# Minibinder design against a ribosomal protein S18-alanine N-acetyltransferase

The target is ribosomal protein S18-alanine N-acetyltransferase from an unclassified Candidatus Bathyarchaeota.

Target sequence: MRSVTASDLATVHRIELDSYTDPWPRSIFQLMRGRAPDLFLVAEAEDAIIGYVIGEIEWREGVRVGHVMNIAIGENWRRKGLANGLLDELERRFAERRVECSYLEVRASNTPAQSLYRKRGYTEVGRLSGYYRDEDGLAMEKPLL

Starting binder sequence: RKRFGAGDSLILNPNFFEMLSRELSRALRDPDVDEDYLRILLEVEAWYKKKARERGIEPKIVR

The predicted pose of the binder on its target:
């Protein structure tokens, strides 16, 4: 796992387009890299980008919160533990920056992702009515201490 | 198979909205701004407004 570079962004965006029905535009990936490149991580295999995670540090009531904003694994590389590896490194970098918890949203219908997050120590802290166009989101947090 | 609708989550994130507004305001007033950075911000603003209108939300981005 390593920090993203400008040359990675085309491949990252292709993975995004393949992974989501309502993908981020390329300009958002460019913005996130410019703001916090060390919280935008890529996974490599065989000289190719095969997955990524994007984080941001937010201030909430005087506390640093690490927001896991986007994560995707290339279709041919799923179910190989790569999401856990990306989350491990991002959470470590959050902790280095005095982040007190890791926070994310997930679709209420995405049971596999919710199970992964619960196994990693995330717990549900709220339900976000209509957060996604066609369904609710769940807010989940993990203390980093 | 596709897992998440990623775009909708940003338009409801108040921290993202505040950051975008702050960066636009600062970049538009900076005579030495990186033109590529300003272009990226304007593209993100356009996308944000389009997605917000699709949801029936009228964001007031401060420039």
């Amino acid at each position: 796992m390593r920090s993203v570079t400008a040359s990675d962004l085309a491949t990252v965006h292709r993975i995004e387009l393949d992974s989501y029905t309502d993908p981020w535009p390329r300009s958002i990936f460019q913005l996130m890299r410019g703001r916090a490149p060390d919280l935008f991580l890529v996974a490599e295999a065989e000289d190719a980008i095969i997955g990524y995670v994007i984080g941001e540090i937010e201030w909430r009531e005087g506390v640093r919160v690490g927001h896991v904003m986007n994560i995707a694994i290339g279709e041919n590389w799923r179910r190989k533990g790569l999401a856990n590896g990306l989350l491990d490194e991002l959470e470590r970098r959050f902790a280095e920056r005095r982040v007190e918890c890791s926070y994310l949203e997930v679709r209420a219908s995405n049971t596999p992702a919710q199970s992964l997050y619960r196994k990693r120590g995330y717990t549900e802290v709220g339900r976000l009515s209509g957060y996604y166009r066609d369904e609710d989101g769940l807010a989940m947090e993990k203390p980093l201490l | 198979r596709k897992r998440f609708g990623a775009g909708d989550s940003l338009i409801l994130n108040p921290n993202f909205f505040e950051m975008l507004s702050r960066e636009l305001s600062r970049a538009l007033r900076d005579p030495d701004v990186d033109e590529d950075y300003l272009r990226i911000l304007l593209e993100v603003e356009a996308w944000y407004k389009k997605k917000a209108r699709e949801r029936g939300i009228e964001p007031k981005i401060v420039r």

All the structures here are computed, and every effect on binding is a prediction drawn from them rather than a measurement.

1. We begin with Lys2Asn + Glu54Asp, which leaves predicted binding essentially unchanged. In the binder's opening loop, Lys2 hydrogen-bonds to the backbone of target Leu17 and lies against target Asp18, Ser19 and Tyr20, while the shorter asparagine finds no steady partner. Binder position 54 only grazes target Arg133 either way. The lysine's contacts seem dispensable here, and the starting sequence remains our working design.

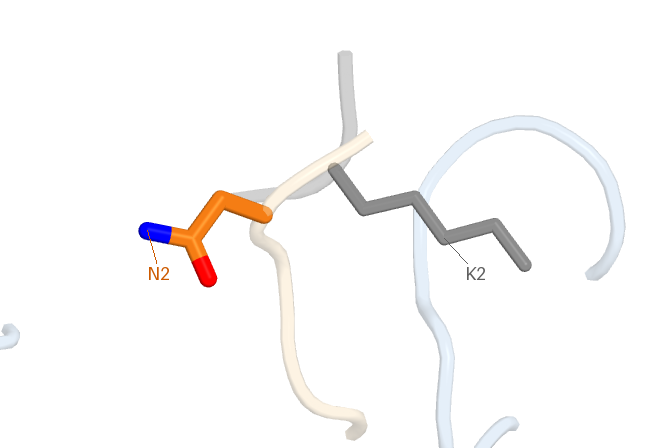
Lys2Asn with the old binder laid onto the new pose, the old side chain gray and the new one orange; target residues, blue in the close-ups, are too distant to be drawn here. Here and below, any dashes link polar atoms that lie close in one sampled model; the discussion ignores those that don't recur across predictions.

2. Leu10Ser + Tyr37His + Glu54Asp is predicted to diminish binding. Leu10, in the binder's first helix, rests on target Trp24 and Ile28, whereas a small, polar serine hardly reaches the tryptophan. The other two mutations affect residues at the fringe of the interface. Lost hydrophobic packing is therefore the likeliest cause, though it is not tested alone.

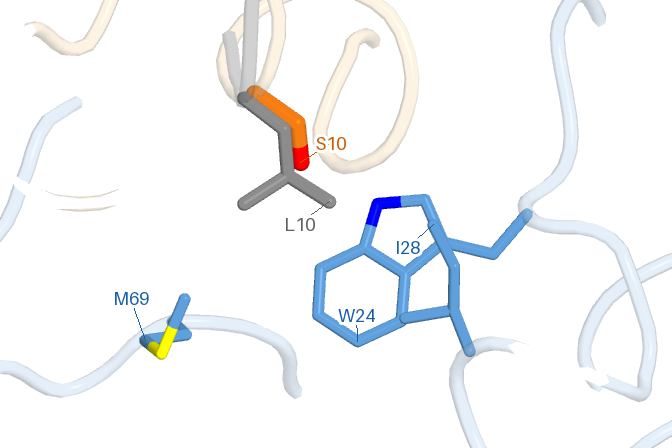
Leu10Ser, with target Trp24, Ile28 and Met69.

3. With Leu12Glu + Arg55Asp we get a predicted loss. Arg55, in the binder's third helix, hydrogen-bonds to the backbone of target Gly130 and Tyr131. Aspartate cannot donate those bonds, although it forms a salt bridge with target Arg133. Binder Glu12 still lies against target Tyr131, but the pose shifts and the opening loop loses hydrogen bonds to target Ser19, Asp22 and Trp24. The new charge pair apparently cannot compensate.

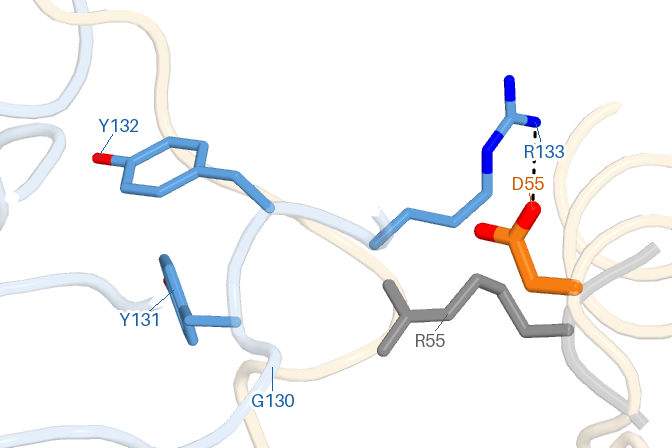
Arg55Asp, with target Gly130, Tyr131, Tyr132 and Arg133.

4. The next candidate, Leu10Met + Glu43Arg, brings a large predicted loss. Methionine covers target Trp24 and Ile28 as leucine does, and binder position 43 only brushes target Ser27 before and after. Binder Ala6 loses a backbone hydrogen bond to target Asp22, but the contacts do not explain a drop this large.

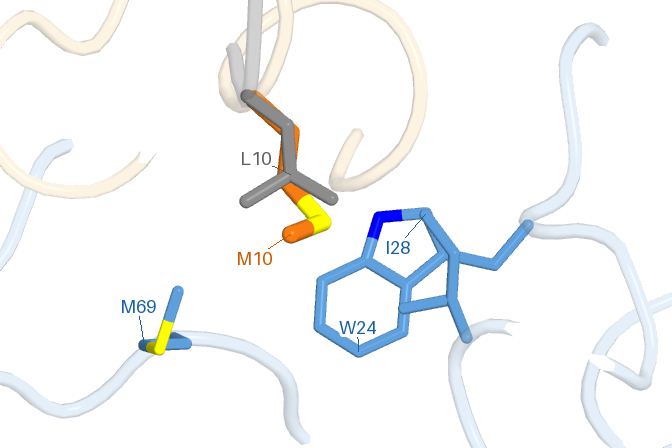
Leu10Met, with target Trp24, Ile28 and Met69.

5. Ser9Val is predicted to boost binding. In the binder's first helix, Ser9 touches target Tyr131 and hydrogen-bonds to it through the backbone. Valine gives up that bond but packs against both Tyr131 and Tyr132 of the target, and binder Phe4 and Asp8 gain backbone hydrogen bonds to target Arg107 and Asp22, respectively. A branched, nonpolar side chain probably suits these aromatic surroundings better than a hydroxyl. This becomes the working design.

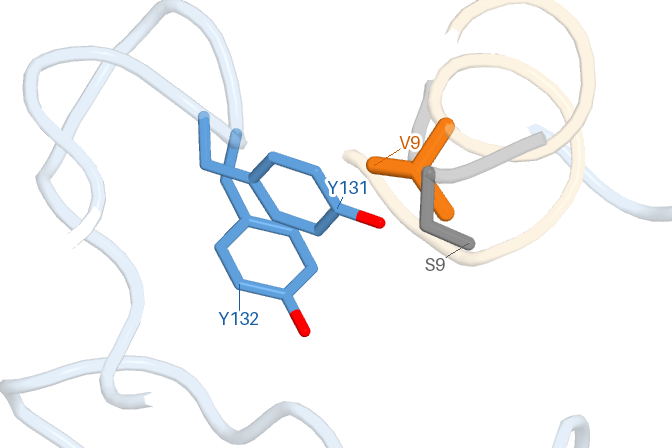
Ser9Val, with target Tyr131 and Tyr132.

6. Arg3Ala + Ile40Gln + Lys51Leu is predicted to diminish binding sharply. The binder can no longer be placed with confidence, so we can only ask what the old residues provide. Binder Arg3 pairs its backbone with target Thr21, Ile40 sits on target Ser27, Gln30 and Leu31, and Lys51 forms a salt bridge with target Asp22. Making a packing residue polar and removing a charge pair could both hurt, but we cannot separate them.

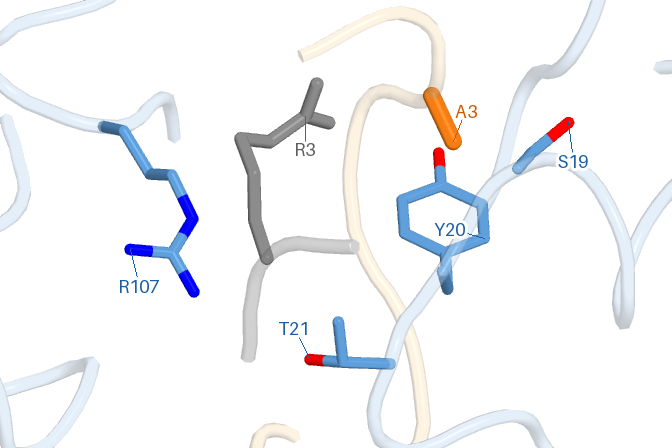
Arg3Ala, with the variant laid onto the earlier design's pose, and target Ser19, Tyr20, Thr21 and Arg107.

7. For Arg3Asn + Trp47Ile, the result is a large predicted loss. Binder Asn3 keeps the backbone pairing with target Thr21 and adds contacts with target Ser19 and Tyr20. In the third helix, however, Trp47 spans target Pro25 and Ile28, and isoleucine reaches only the proline. Other binder contacts with target Tyr131 and Glu58 also disappear. The missing indole ring is a plausible cause, though the mutations come together.

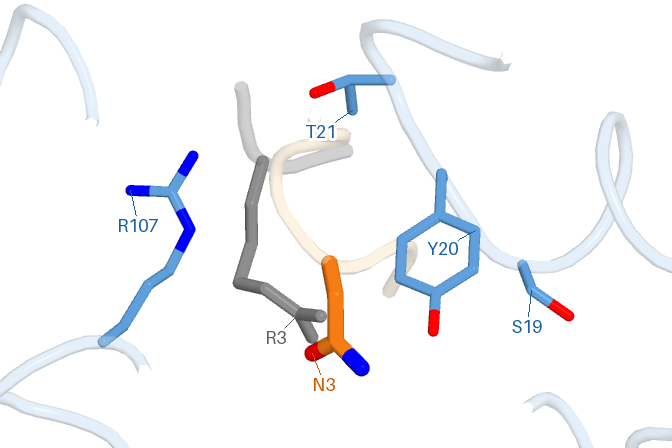
Arg3Asn, with target Ser19, Tyr20, Thr21 and Arg107.

8. Ala6Ile + Asp8Glu yields a predicted gain. Binder Ala6 offers a backbone hydrogen bond to target Trp24; isoleucine instead packs against target Tyr20, Trp24 and Asn70. Binder Asp8 has a salt bridge with target Arg133 but sits near the like charge of target Asp22. The longer glutamate lies along target Tyr131 and Tyr132, with a backbone hydrogen bond to Tyr131. Binder Val9 meanwhile moves onto target Trp24, His67 and Met69. Fuller packing may be the reason, and we carry both mutations into the working design.

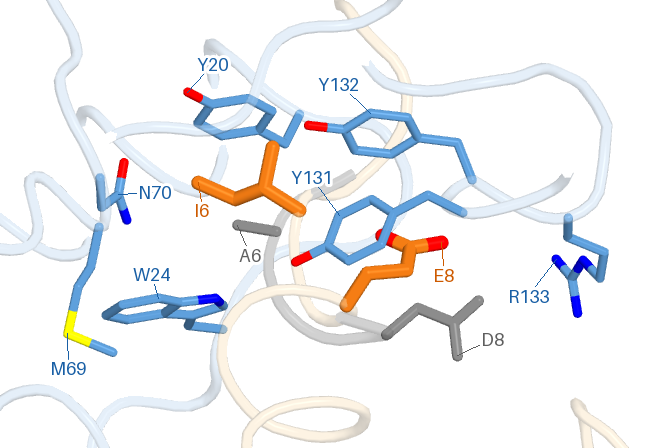
Ala6Ile + Asp8Glu, with target Tyr20, Trp24, Met69, Asn70, Tyr131, Tyr132 and Arg133.

9. Asn15Glu, on its own, is predicted to diminish binding. This position in the binder's second helix lies against target Glu58 before and after, so the mutation sets one carboxylate beside another. Binder Glu8 also loses its hold on target Tyr131. Charge repulsion may contribute, and we keep the neutral amide.

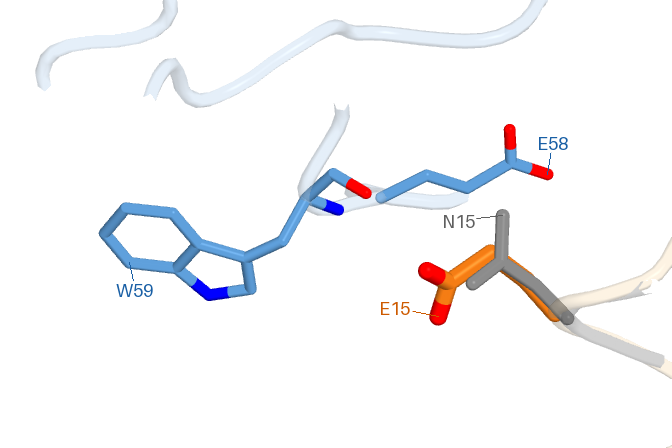
Asn15Glu, with target Glu58 and Trp59.

10. A large predicted loss follows Val9Ala + Leu12Ile + Leu41Val. Binder Val9 fits against target Trp24, His67 and Met69, while alanine leaves that site for target Tyr131 and Tyr132. The pose shifts, and binder Arg3 loses its backbone pairing with target Ser19 and Thr21. Because binder position 12 still touches target Tyr131 and position 41 stays peripheral, the smaller side chain at 9 is the main suspect.

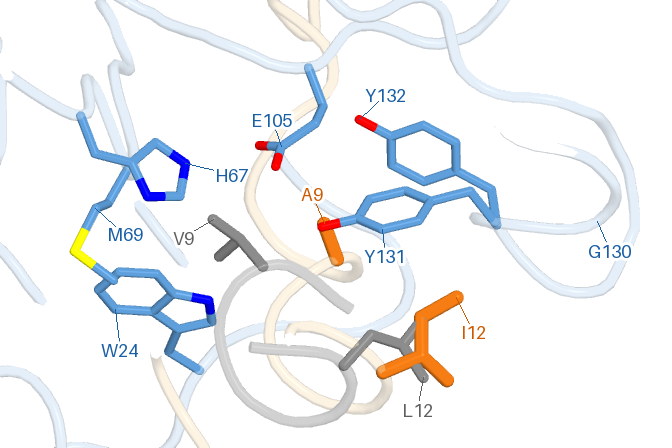
Val9Ala + Leu12Ile, with target Trp24, His67, Met69, Glu105, Gly130, Tyr131 and Tyr132.

11. Leu12Arg + Asn15Glu comes out as a predicted loss. Binder Arg12 stays against target Tyr131 and adds hydrogen bonds to the backbone of target Gly130 and Tyr131. Binder Glu15, still beside target Glu58, bonds to the backbone of target Trp59. Yet binder Val9 and Leu10 lose their packing on target His67 and Met69, respectively, which may outweigh the new polar contacts.

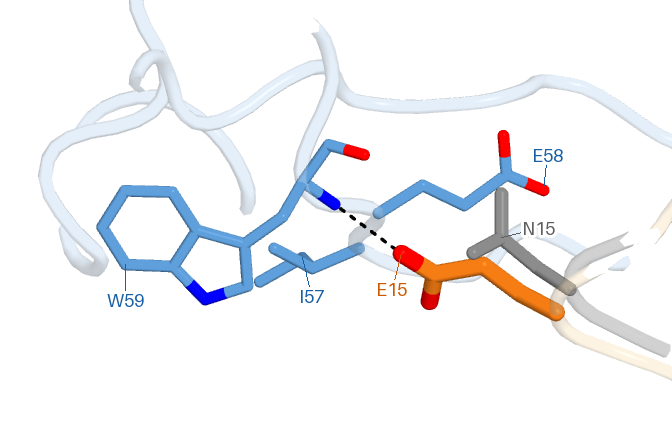
Asn15Glu, with target Ile57, Glu58 and Trp59.

12. Phe4Asp + Leu12Arg + Asn15Glu makes no real difference to predicted binding. Binder Phe4 leans on target Arg107, and aspartate keeps that contact while adding a salt bridge. Arg12 and Glu15 make the same bonds as in the previous candidate, but this time the binder's packing on target His67 and Met69 survives. In this setting Asp4 seems to offset the other two mutations. The working design stays as it is.

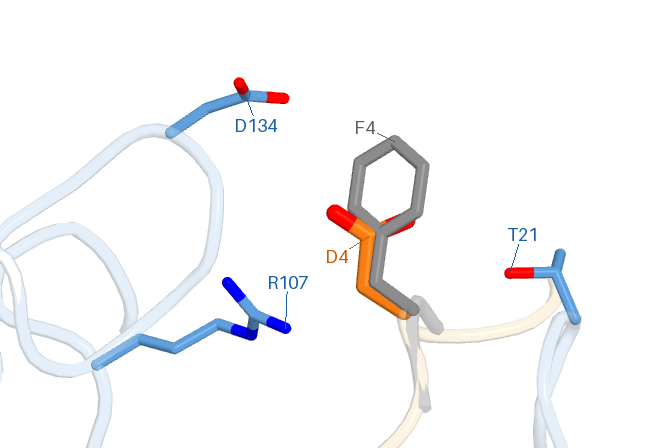
Phe4Asp, with target Thr21, Arg107 and Asp134.

13. Arg1Gln + Leu12Ala + Val44Glu is predicted to diminish binding severely, and no reliable pose emerges. In the working design, binder Arg1 scarcely meets the target, Leu12 rests on target Tyr131, and Val44 sits against target Ser27, Ile28 and Leu31. Putting a charge on that largely hydrophobic patch is probably costly, and trimming Leu12 may add to the damage.

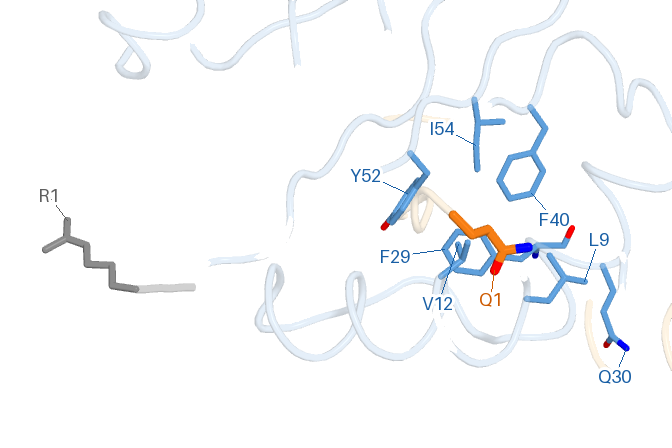
Arg1Gln, with the variant laid onto the earlier design's pose, and target residues including Leu9, Val12, Phe29 and Gln30.

14. From Arg1Met + Leu10Tyr we get a large predicted loss. Binder position 1 has little target contact either way. Leu10 nestles among target Trp24, Ile28 and Met69, but tyrosine ends up against target Tyr131. The pose shifts, and binder Arg3 comes away from target Ser19, Tyr20 and Thr21. The ring may fit the leucine's site poorly; since a smaller residue and a more flexible one also accompany losses, shape could matter here.

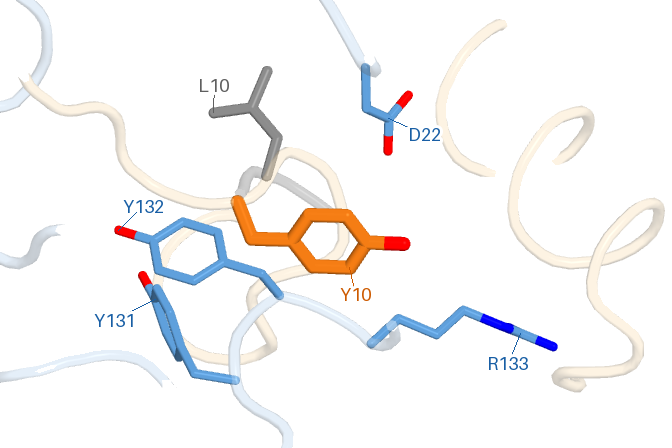
Leu10Tyr, with the old binder laid onto the new pose, and target Asp22, Tyr131, Tyr132 and Arg133.

15. Taken alone, Phe4Asp gives a predicted loss. The salt bridge with target Arg107 forms again, and binder residues 6 to 8 gain backbone hydrogen bonds to target Asp22. However, binder Glu8 leaves target Tyr131 and Val9 leaves target Trp24. Whatever help Asp4 gives in candidate 12 evidently depends on the accompanying mutations.

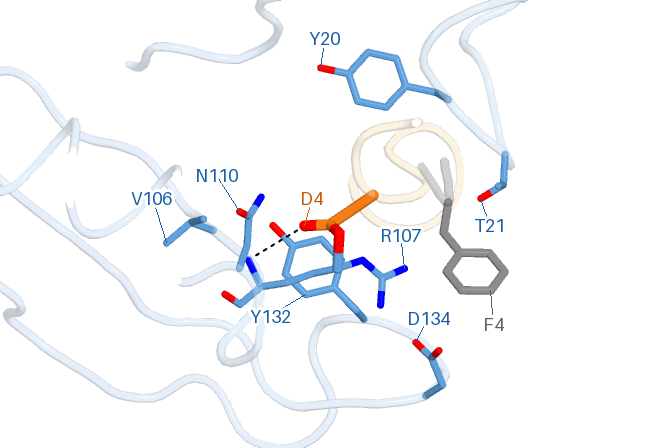
Phe4Asp, with target residues including Thr21, Arg107, Asn110 and Asp134.

16. Leu12Arg by itself is predicted to diminish binding. The arginine again lies on target Tyr131 and bonds to the backbone of target Gly130 and Tyr131. But binder Val9 loses target Trp24 and His67, and binder Leu10 loses target Met69, so the new bonds seem to come at the expense of packing. Notice that each mutation in candidate 12 is a predicted loss alone, though together they break even: the effects do not simply add.

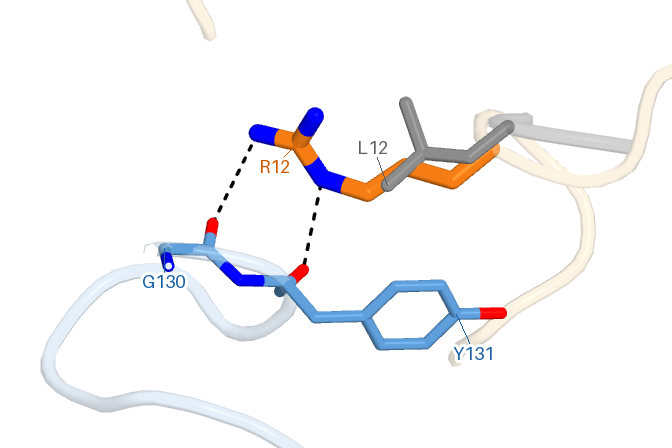
Leu12Arg, with target Gly130 and Tyr131.

17. Arg3Pro + Ile6Pro + Gly7Val produces a predicted gain. Binder Pro3 keeps the packing on target Tyr20 and the backbone pairing with target Thr21, giving up hydrogen bonds to target Ser19 and Tyr20. Pro6 retains the isoleucine's contacts with target Tyr20, Trp24 and Asn70 and adds a backbone hydrogen bond to Trp24. Val7 only skims the target, while binder Lys2 and Gly5 gain backbone hydrogen bonds to target Thr21. Prolines restrict the backbone and may hold this loop in a fitting shape, though no single mutation can be credited. All three enter the working design.

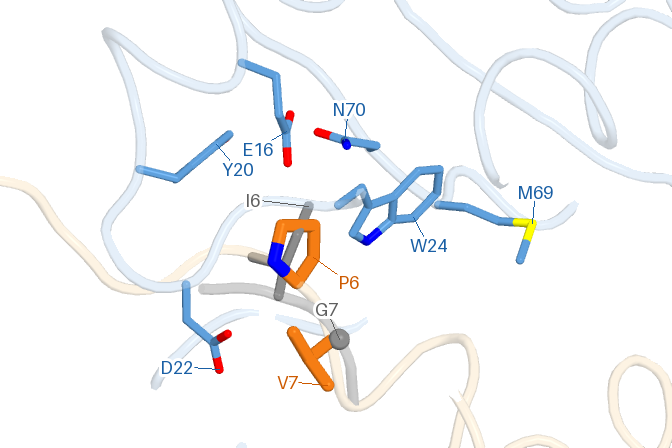
Ile6Pro + Gly7Val, with target Glu16, Tyr20, Asp22, Trp24, Met69 and Asn70.

That last candidate is the best overall, with a confidently modelled interface and a large predicted gain over the start. It differs from the starting binder by Arg3Pro + Ala6Pro + Gly7Val + Asp8Glu + Ser9Val.

Final binder sequence: RKPFGPVEVLILNPNFFEMLSRELSRALRDPDVDEDYLRILLEVEAWYKKKARERGIEPKIVR

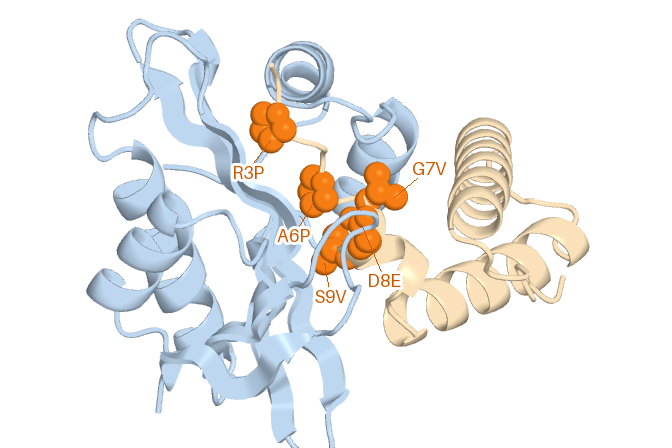
The whole final complex, with the target pale blue, the binder pale orange and the side chains that differ from the start as orange spheres.

So what does this target want? The predictions favor an opening loop whose backbone pairs with target Thr21, with prolines at binder positions 3 and 6 against target Tyr20. In the first helix, they favor glutamate at 8 along target Tyr131 and Tyr132, valine at 9 against target Trp24, His67 and Met69, leucine at 10 on target Trp24 and Ile28, and leucine at 12 on target Tyr131. In the second helix, neutral Asn15 suits target Glu58.

For the third helix, the evidence comes only from combined mutations. It favors keeping binder Ile40, Val44 and Trp47 over the target surface from Pro25 to Leu31, Lys51 paired with target Asp22, and Arg55 bonded to the backbone of target Gly130 and Tyr131.

The predictions argue against shrinking the binder's hydrophobic anchors, making them polar or replacing Leu10. They also discourage adding a salt bridge or hydrogen bond when it costs the packing around target Trp24.